Student: Which part of the target does this binder cover? The target is TsaE, a tRNA threonylcarbamoyladenosine biosynthesis protein from Bacteroidia, and the binder is a minibinder of 67 residues.
Target sequence: MGDGTVFALYGDMGVGKTTLIKAICKELGVEETVTSPTFAIVNEYSLPDGAPVYHFDCYRVEKLEELVDLGFEEYVYSDALCFIEWPELVEPLLPEGTVKVTIRGRDNGSRVVDINR
Starting binder sequence: SRFEREYRRVKPELERALRSGDRRAFRRMKRKVRAAVLKEIPSSIQKPALAALLIAATAFELGIPLQ

Folding the sequences together gives this model.
């Protein structure tokens, strides 16, 4: 299924993962305020046509079964856009075709975004 | 991958459009990204999201907020 509707974002704390997700969502026409769902694990936004966008932050998740119990697989196999911050723990659950986005900081303060499809 | 190579190839032109602040140049570059870089990608599911990612990533690297 994974036709690239799932985007896994890697990078250190403070590198700008949420900032990048905000920019992507703005380009897509999302009007809601996009913020990291850190404590809630997942936030939902709407595209202009009403289709859902799911935004996960897995930073505080300690065990994979917490995401299984949340129904994570239902989200990532739903054909909705999914943006996942801190995806390391959930990698076994990610669909084939997940787009991996890595943000790295440079010594001069600039950022580099690598996109692997 | 081929996607990554094509993105790198068009990226300098996208950067120039973003730095210029010229909204017409930016709109042309967005269309070019979709037409040239993403032509092998099915348009119905992935193409709008990947185009948004490429544009946002380029602006993000430059420190330029999207309008």
């Amino acid at each position: 299924m994974g036709d690239g509707t799932v985007f896994a974002l890697y990078g250190d704390m403070g590198v700008g993962k949420t900032t990048l997700i905000k920019a992507i969502c703005k380009e897509l026409g999302v009007e809601e305020t996009v913020t990291s769902p850190t404590f809630a694990i997942v936030n939902e936004y709407s595209l202009p046509d009403g289709a859902p966008v799911y935004h996960f932050d897995c930073y505080r998740v300690e065990k994979l079964e917490e995401l299984v119990d949340l129904g994570f697989e239902e989200y990532v196999y739903s054909d909705a856009l999914c943006f996942i911050e801190w995806p390391e723990l959930v990698e076994p659950l990610l669909p084939e075709g997940t787009v991996k986005v890595t943000i790295r900081g440079r010594d001069n303060g600039s950022r580099v975004v690598d996109i692997n499809r | 991958s081929r996607f990554e190579r094509e993105y790198r190839r068009v990226k300098p032109e996208l950067e120039r459009a973003l730095r210029s602040g010229d909204r017409r140049a930016f709109r042309r570059m967005k269309r070019k990204v979709r037409a040239a870089v993403l032509k092998e990608i099915p348009s119905s599911i992935q193409k709008p999201a990947l185009a948004a990612l490429l544009i946002a990533a380029t602006a993000f690297e430059l420190g330029i907020p999207l309008q």

Tutor: It covers a largely greasy surface. Target strands supply Phe7, Val99, Val101, Ile103, Val113 and Ile115, and a neighbouring helix adds Leu20, Ala23 and Ile24. Around this lie polar features: Glu27 on the helix, Arg117, and the loop at Asp3, Gly4 and Thr5. The binder's third helix lays Leu50, Leu53, Ala56 and Phe60 on the greasy part. Lys30, on its second helix, pairs with Glu27, and Gln46, in the loop before helix 3, meets the Asp3 loop. Structures and outcomes here are all computed, not measured, so whether any design really binds is unknown.

Student: The first design swaps Phe3 to Tyr on helix 1, Lys30 to Met on helix 2 and Leu50 to Thr on helix 3. How does it fare?

Tutor: It shows a large predicted loss, so the start remains the working design. Phe3 packed against target Ile115 and Arg117, while Tyr3 only grazes Ile115. Lys30 had a salt bridge with Glu27 that Met30 cannot form. Leu50 rested on Phe7, Val99 and Arg117, and Thr50 just brushes Phe7. Lost charge at 30 and lost greasy bulk at 50 are likely reasons, but the swaps came together and cannot be ranked.

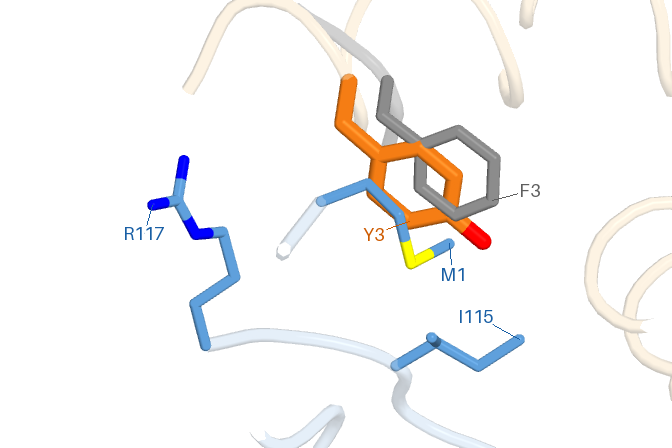
Phe3 to Tyr near target Met1, Ile115 and Arg117, with the old side chain gray, the new one orange and the target's residues blue. In every panel, a dashed line is a polar contact in that particular model; the text counts only contacts that most of the models share.

Student: Next, Glu4 to Gln on helix 1 and Lys30 to Arg on helix 2. What do they do?

Tutor: Together they bring a predicted gain, and both are carried forward. Glu4 hardly touched Ile115 and Asn116; the side chain of Gln4 hydrogen-bonds to the backbone of Ile115. Arg30 keeps the salt bridge with Glu27, as its positive charge would suggest. The new hydrogen bond may help, though neither swap was tested alone.

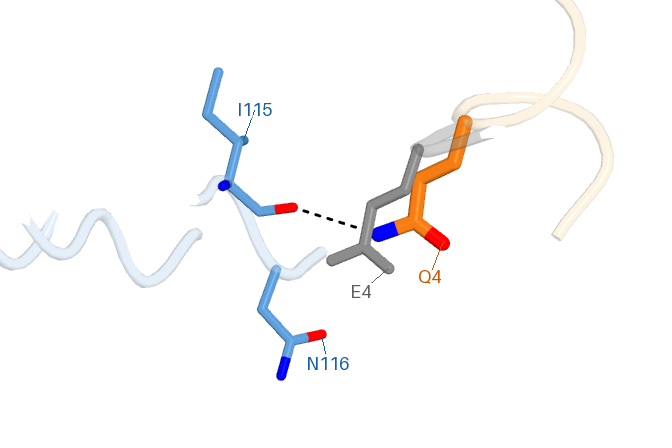
Glu4 to Gln beside target Ile115 and Asn116.

Student: Now two swaps on helix 3, Leu54 to Phe and Phe60 to Tyr. Does the working design improve?

Tutor: No, this is a predicted loss, and neither swap is kept. Phe54 does pack on Ile115, which Leu54 scarcely reached. Phe60 had filled a pocket of Gly16, Thr19, Leu20, Ile103, Arg111 and Val113. Tyr60 hydrogen-bonds to the backbone of Val15 but gives up Leu20, Ile103 and Val113. Its polar hydroxyl probably suits that greasy lining less well.

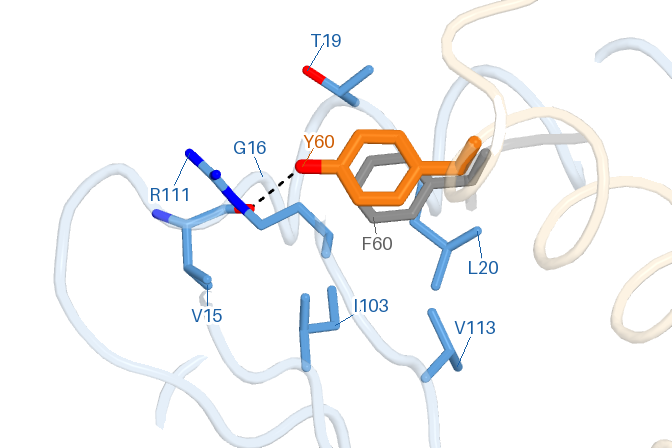
Phe60 to Tyr in the pocket formed by target Val15, Gly16, Thr19, Leu20, Ile103, Arg111 and Val113.

Student: What about Phe26 to Leu on helix 2, Gln46 to Ser in the loop and Ala52 to Glu on helix 3?

Tutor: A large predicted loss; the working design stands. The model no longer settles on a dependable placement for the binder, so there are no new contacts to read. Before the swaps, Phe26 barely met Glu27, Gln46 hydrogen-bonded to the backbone of Asp3 and packed on Gly4, and Ala52 sat against Glu27 and Leu28. Glu52 would bring a negative charge near Glu27, a plausible problem, but the three swaps are not separated.

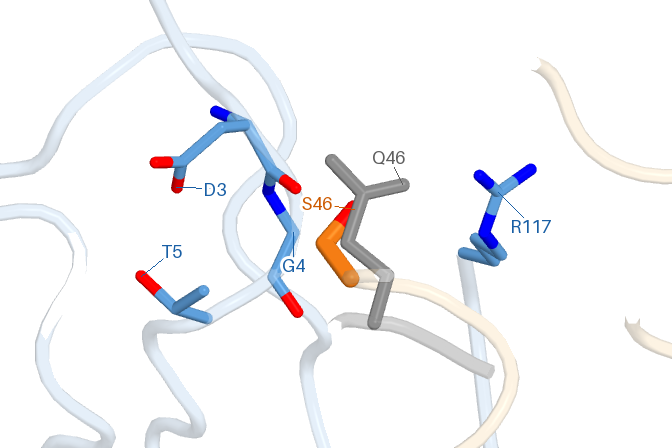
Gln46 to Ser, laid onto the earlier design's pose, near target Asp3, Gly4, Thr5 and Arg117.

Student: The next design changes two greasy residues on helix 3, Leu53 to Val and Ala56 to Ile. What happens?

Tutor: The result is a predicted loss, and both swaps are dropped. Leu53 reached Phe7, Ile24, Val101 and Ile115; Val53 holds only the first two, probably because it is smaller. Ile56 keeps Ala23 and Ile24 and adds Glu27. Elsewhere, Gln4 loses its hydrogen bond to Ile115. The pair cannot be split here.

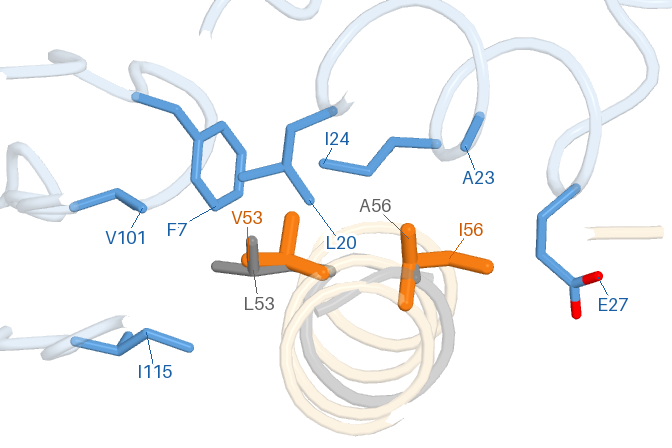
Leu53 to Val and Ala56 to Ile against target Phe7, Leu20, Ala23, Ile24, Glu27, Val101 and Ile115.

Student: Gln46 to Asn in the loop comes with Thr58 to Val and Phe60 to Leu on helix 3. How do the three do?

Tutor: They give a large predicted loss, so the working design is unchanged. Again the binder has no dependable placement, which leaves the new contacts unknown. Gln46 had held Asp3 and Gly4, and Phe60 its greasy pocket, while Thr58 had no steady target contact. Nothing here shows which swap is responsible.

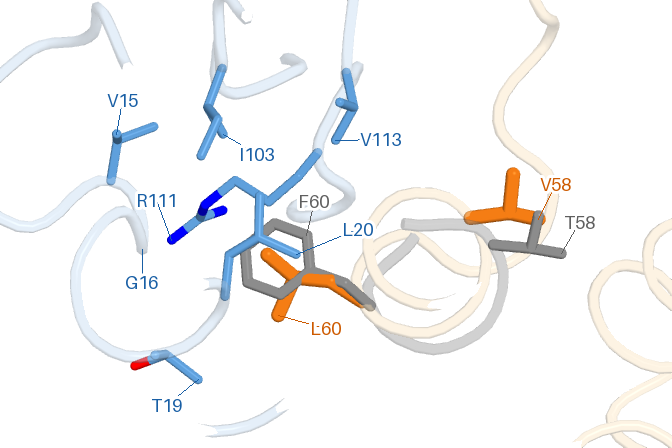
Phe60 to Leu and Thr58 to Val near target Val15, Gly16, Thr19, Leu20, Ile103, Arg111 and Val113.

Student: What if two loop residues become polar, Ile41 to His and Leu66 to Asn?

Tutor: That is a predicted loss, and neither is carried forward. Yet His41 still packs on Arg117 and adds a hydrogen bond to it. Asn66 still packs on Ala23, as Leu66 did, and its side chain hydrogen-bonds to that residue's backbone. The contacts look no poorer, so they do not explain the result.

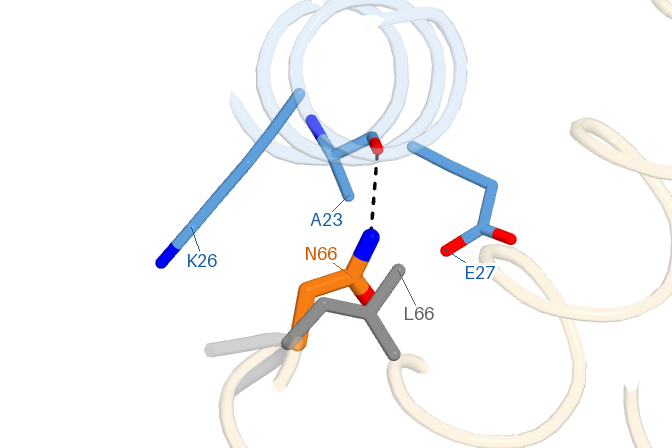
Leu66 to Asn beside target Ala23, Lys26 and Glu27.

Student: Another triple: Gln46 to Ala in the loop, with Leu53 to Ile and Ala57 to Gln on helix 3. Where does that land?

Tutor: At a large predicted loss; all three are left behind. Ala46 only skims Asp3 and Gly4, without the hydrogen bond Gln46 made. Ile53 keeps Phe7 and Ile24 but drops Val101 and Ile115, much as Val53 did. Gln57 packs on Val113 and Ile115 and hydrogen-bonds to the backbone of Val113, where Ala57 only packed. Ala46 is probably too small and nonpolar to replace Gln46, though its share of the loss is unknown.

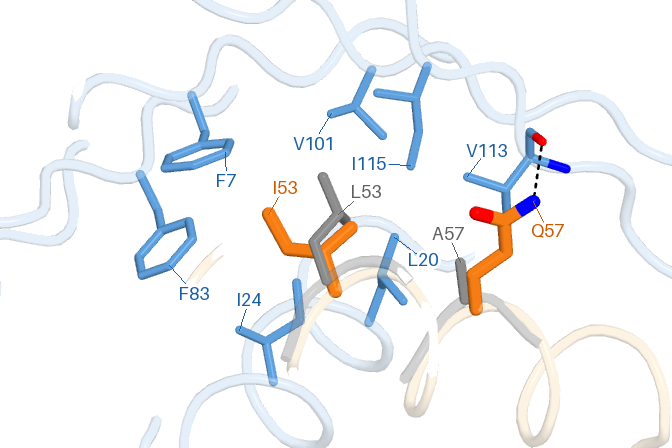
Leu53 to Ile and Ala57 to Gln near target Phe7, Leu20, Ile24, Phe83, Val101, Val113 and Ile115.

Student: Arg30 to Tyr on helix 2 is now paired with Leu53 to Val on helix 3. Any better?

Tutor: No, there is a large predicted loss, and the working design stays. Tyr30 merely grazes Glu27, where Arg30 had a salt bridge; with no positive charge, it cannot replace that pairing. Val53 again loses Val101 and Ile115. Both changes weaken contacts, and their shares are not known.

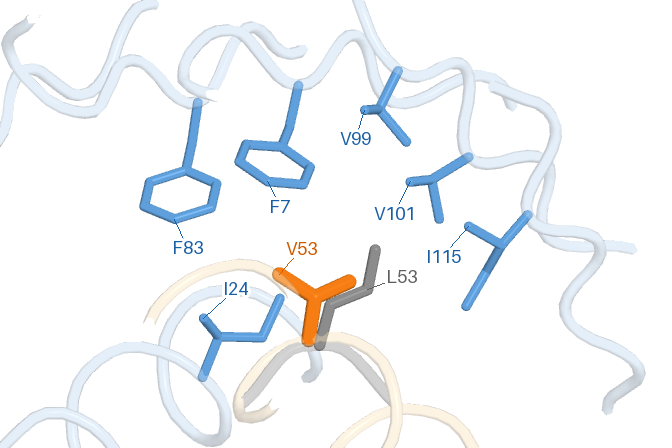
Leu53 to Val against target Phe7, Ile24, Phe83, Val99, Val101 and Ile115.

Student: How about Phe26 to Asn on helix 2 and Pro48 to Val at the start of helix 3?

Tutor: This pair shows a predicted loss and is not kept. Phe26 had only a faint touch on Glu27, and Asn26 has no steady contact. Pro48 and Val48 both just brush Leu28. Binder Arg34 even gains a salt bridge with Glu27, so the contacts leave the loss unexplained.

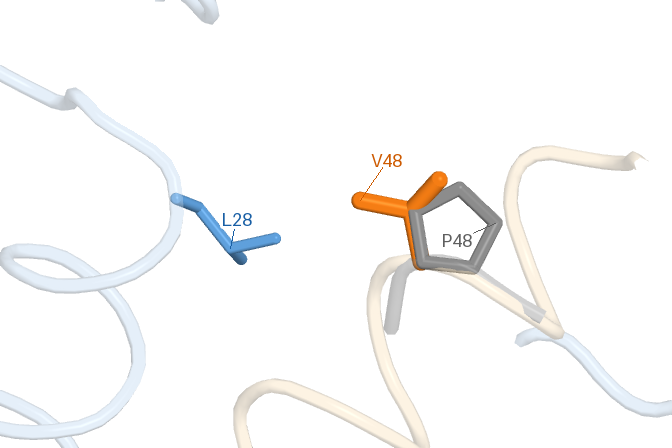
Pro48 to Val beside target Leu28.

Student: Arg30 to Gln on helix 2 joins Phe60 to Tyr on helix 3, which has already appeared beside another swap. What now?

Tutor: Another predicted loss, with no change to the working design. Gln30 trades the salt bridge with Glu27 for a hydrogen bond, without a charge to match. Tyr60 again hydrogen-bonds to the backbone of Val15, but packs only on Gly16 and Arg111. Its polar group remains a likely mismatch with the greasy pocket, although Gln30 may share the blame.

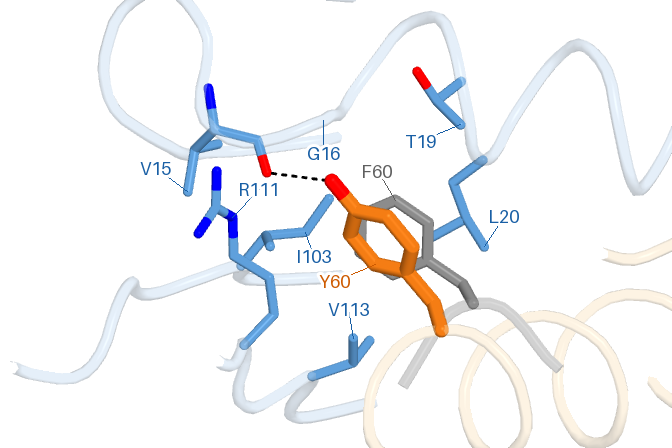
Phe60 to Tyr near target Val15, Gly16, Thr19, Leu20, Ile103, Arg111 and Val113.

Student: Two loop positions get smaller side chains next, Ser44 to Gly and Leu66 to Ala. What is the verdict?

Tutor: A predicted gain, so Gly44 and Ala66 join the working design. Neither Ser44 nor Gly44 has a steady target contact, and Ala66 packs on Ala23 just as Leu66 did. Nearby, Gln46 now packs on Thr5, while Ile55 loses Glu27. These small shifts do not clearly account for the gain.

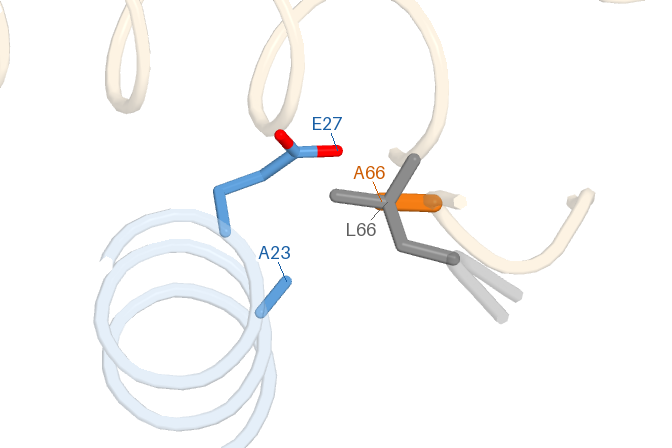
Leu66 to Ala beside target Ala23 and Glu27.

Student: Gln46 to Asn and Phe60 to Leu return, this time with Ala66 to Leu, which restores the starting residue. Does the new setting matter?

Tutor: It seems to: this is a predicted gain, and all three are carried forward. Asn46 shares a backbone-to-backbone hydrogen bond with Gly4 and packs on Leu81, where Gln46 packed on Gly4 and Thr5. Leu60 keeps Thr19, Leu20, Ile103 and Arg111, and Leu66 still covers Ala23. Gly44 also bonds backbone to backbone with Gly4, and Arg34 joins Arg30 in a salt bridge with Glu27, though Phe3 lets go of Ile115 and Arg117. Asn46 and Leu60 fared badly beside Val58, before Gly44 was in place, so their value may depend on their company.

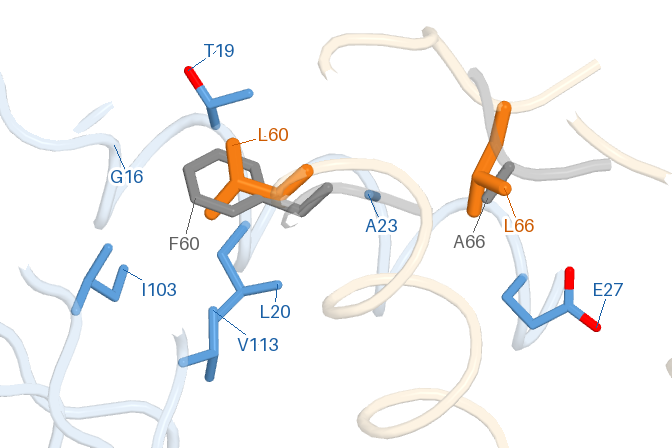
Phe60 to Leu and Ala66 to Leu near target Gly16, Thr19, Leu20, Ala23, Glu27, Ile103 and Val113.

Student: On helix 2, consider Phe26 to Tyr with Arg30 to Pro. How does the working design take it?

Tutor: With a large predicted loss, so both are dropped. Tyr26 gains a hydrogen bond to Glu27, but Pro30 only grazes that residue, and Arg34 loses its salt bridge there too. Pro has no charge to offer Glu27, which probably matters more than the hydrogen bond gained, though the swaps were not separated.

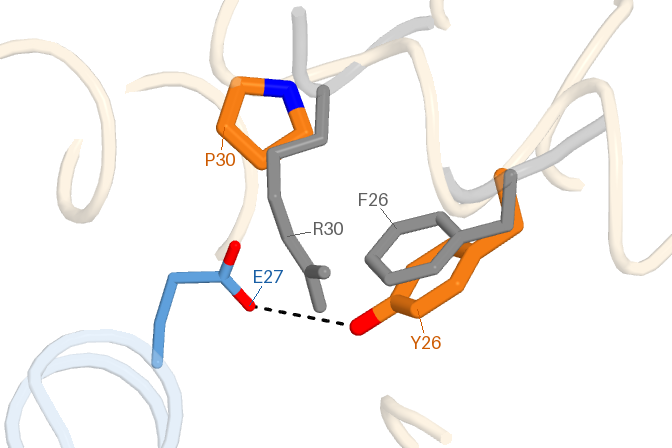
Arg30 to Pro and Phe26 to Tyr around target Glu27.

Student: Then two larger side chains on helix 3, Ala52 to Tyr and Ile55 to Arg. What follows?

Tutor: A large predicted loss; the working design holds. The binder's placement is no longer dependable, so the new contacts cannot be read. Ala52 had packed on Glu27 and Leu28, and Ile55 on Glu27. Tyr is much bigger than Ala and may not fit so close to the target, but Arg55 could be at fault as well.

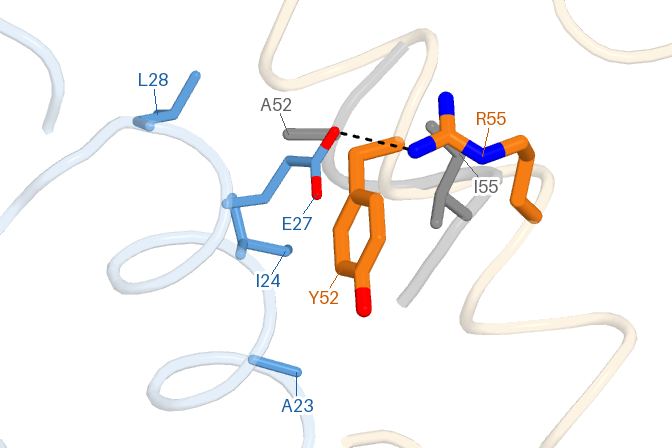
Ala52 to Tyr and Ile55 to Arg near target Ala23, Ile24, Glu27 and Leu28.

Student: In the loop, Gly44 to Val and Asn46 to Arg are tried together. What do they change?

Tutor: They cause a large predicted loss and are not kept. Gly44 had used its backbone to hydrogen-bond with Gly4 and Arg117, and Val44 has no steady contact. Arg46 packs on Gly4 and Arg117 but loses the backbone bond to Gly4. It also sets one positive charge close to another, a likely penalty. New packing by Phe3, Tyr7 and Ile45 does not make up for this.

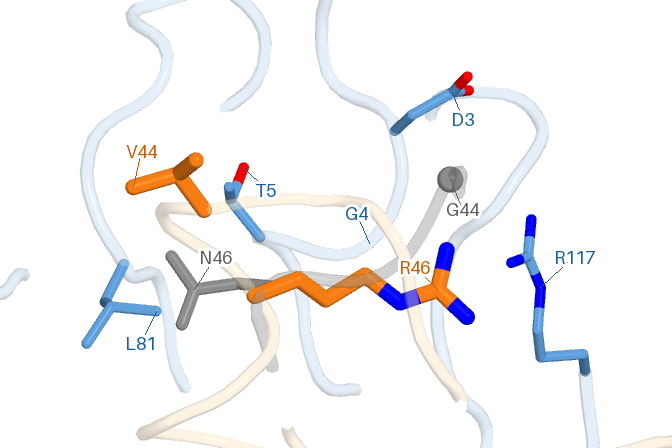
Asn46 to Arg and Gly44 to Val near target Asp3, Gly4, Thr5, Leu81 and Arg117.

Student: What about Leu60 to Val on helix 3 with Gln67 to Lys at the chain's end?

Tutor: No predicted change, neither gain nor loss, so the working design stays as it is. Val60 holds Thr19 and Leu20 but drops Ile103 and Arg111. Lys67 barely meets Lys26, on which Gln67 packed. Val is still greasy, which may be why the pocket tolerates it.

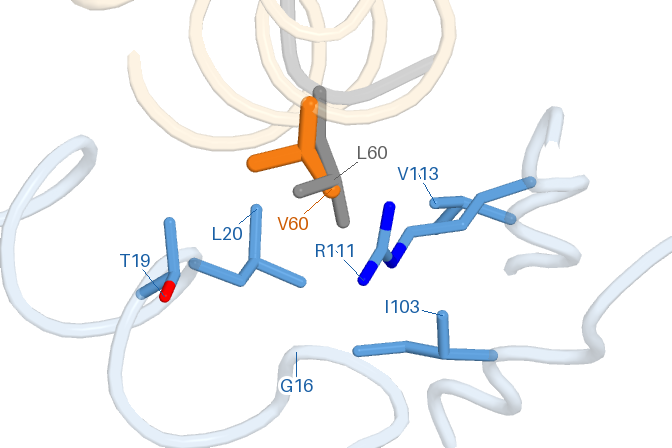
Leu60 to Val near target Gly16, Thr19, Leu20, Ile103, Arg111 and Val113.

Student: And Phe26 to His and Arg34 to Phe on helix 2, with Leu66 to Ser in the loop?

Tutor: A large predicted loss, and none is adopted. His26 gains a hydrogen bond to Glu27, but Phe34 has no steady contact where Arg34 had a salt bridge. Ser66 only skims Ala23, Lys26 and Glu27, whereas Leu66 packed on Ala23. Losing a positive charge near Glu27 is a likely cause, with Ser66 perhaps adding to it.

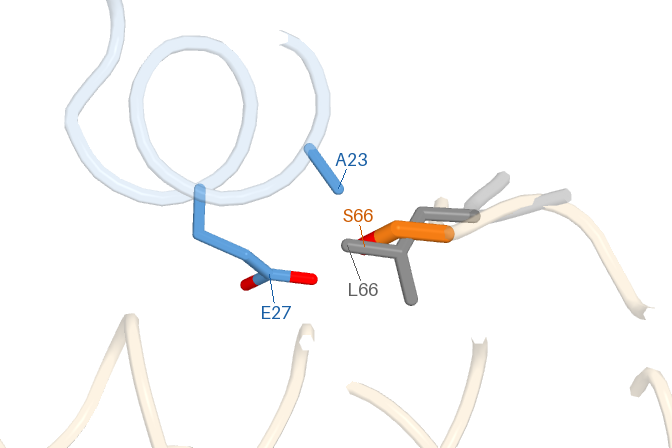
Leu66 to Ser beside target Ala23 and Glu27.

Student: So which design is best overall?

Tutor: The one that took in Asn46, Leu60 and Leu66. Against the start it carries Gln4, Arg30, Gly44, Asn46 and Leu60, and it shows a large predicted gain.
Best binder sequence: SRFQREYRRVKPELERALRSGDRRAFRRMRRKVRAAVLKEIPSGINKPALAALLIAATALELGIPLQ

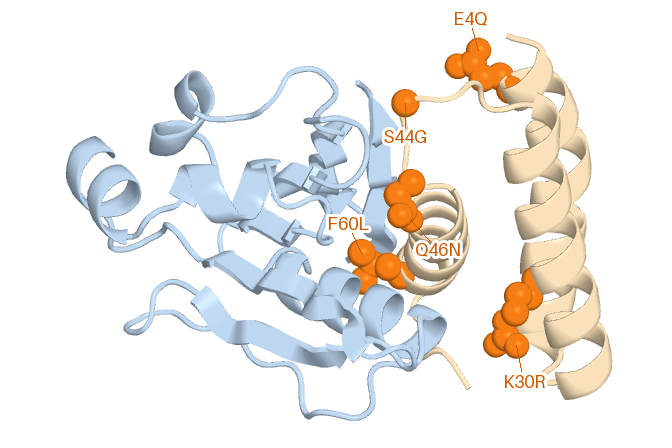
The whole final complex, target pale blue and binder pale orange, with the side chains that differ from the start as orange spheres.

Student: What, then, does this target want from a binder?

Tutor: The predictions favor a greasy third helix with positive charge beside it. Leu53 is central, covering Phe7, Leu20, Ile24, Val101 and Ile115; Val and Ile there appeared only in losing designs. Position 60 wants a greasy side chain: Leu serves, Val looks equal, and Tyr lost both times. Ala52, Ala56 and Ala57 lie close to the target, and every larger replacement came with a loss, though never alone.

Facing Glu27, the predictions favor Arg at 30 and 34. Met, Tyr, Gln and Pro at 30, and Phe at 34, all sat in losing designs. A hydrogen bond to Glu27 from Tyr or His at 26 did not rescue theirs.

In the loop, Gly44 and Asn46 meet Gly4 through their backbones. Val44 and Arg46 lost together, and extra positive charge near Arg117 is best avoided. Asn46 needs caution, since it appeared in both a losing and a winning design. At 66, Leu or Ala suits Ala23, while Asn and Ser came with losses. Most swaps were tested in company, so these are leanings to test, not rules.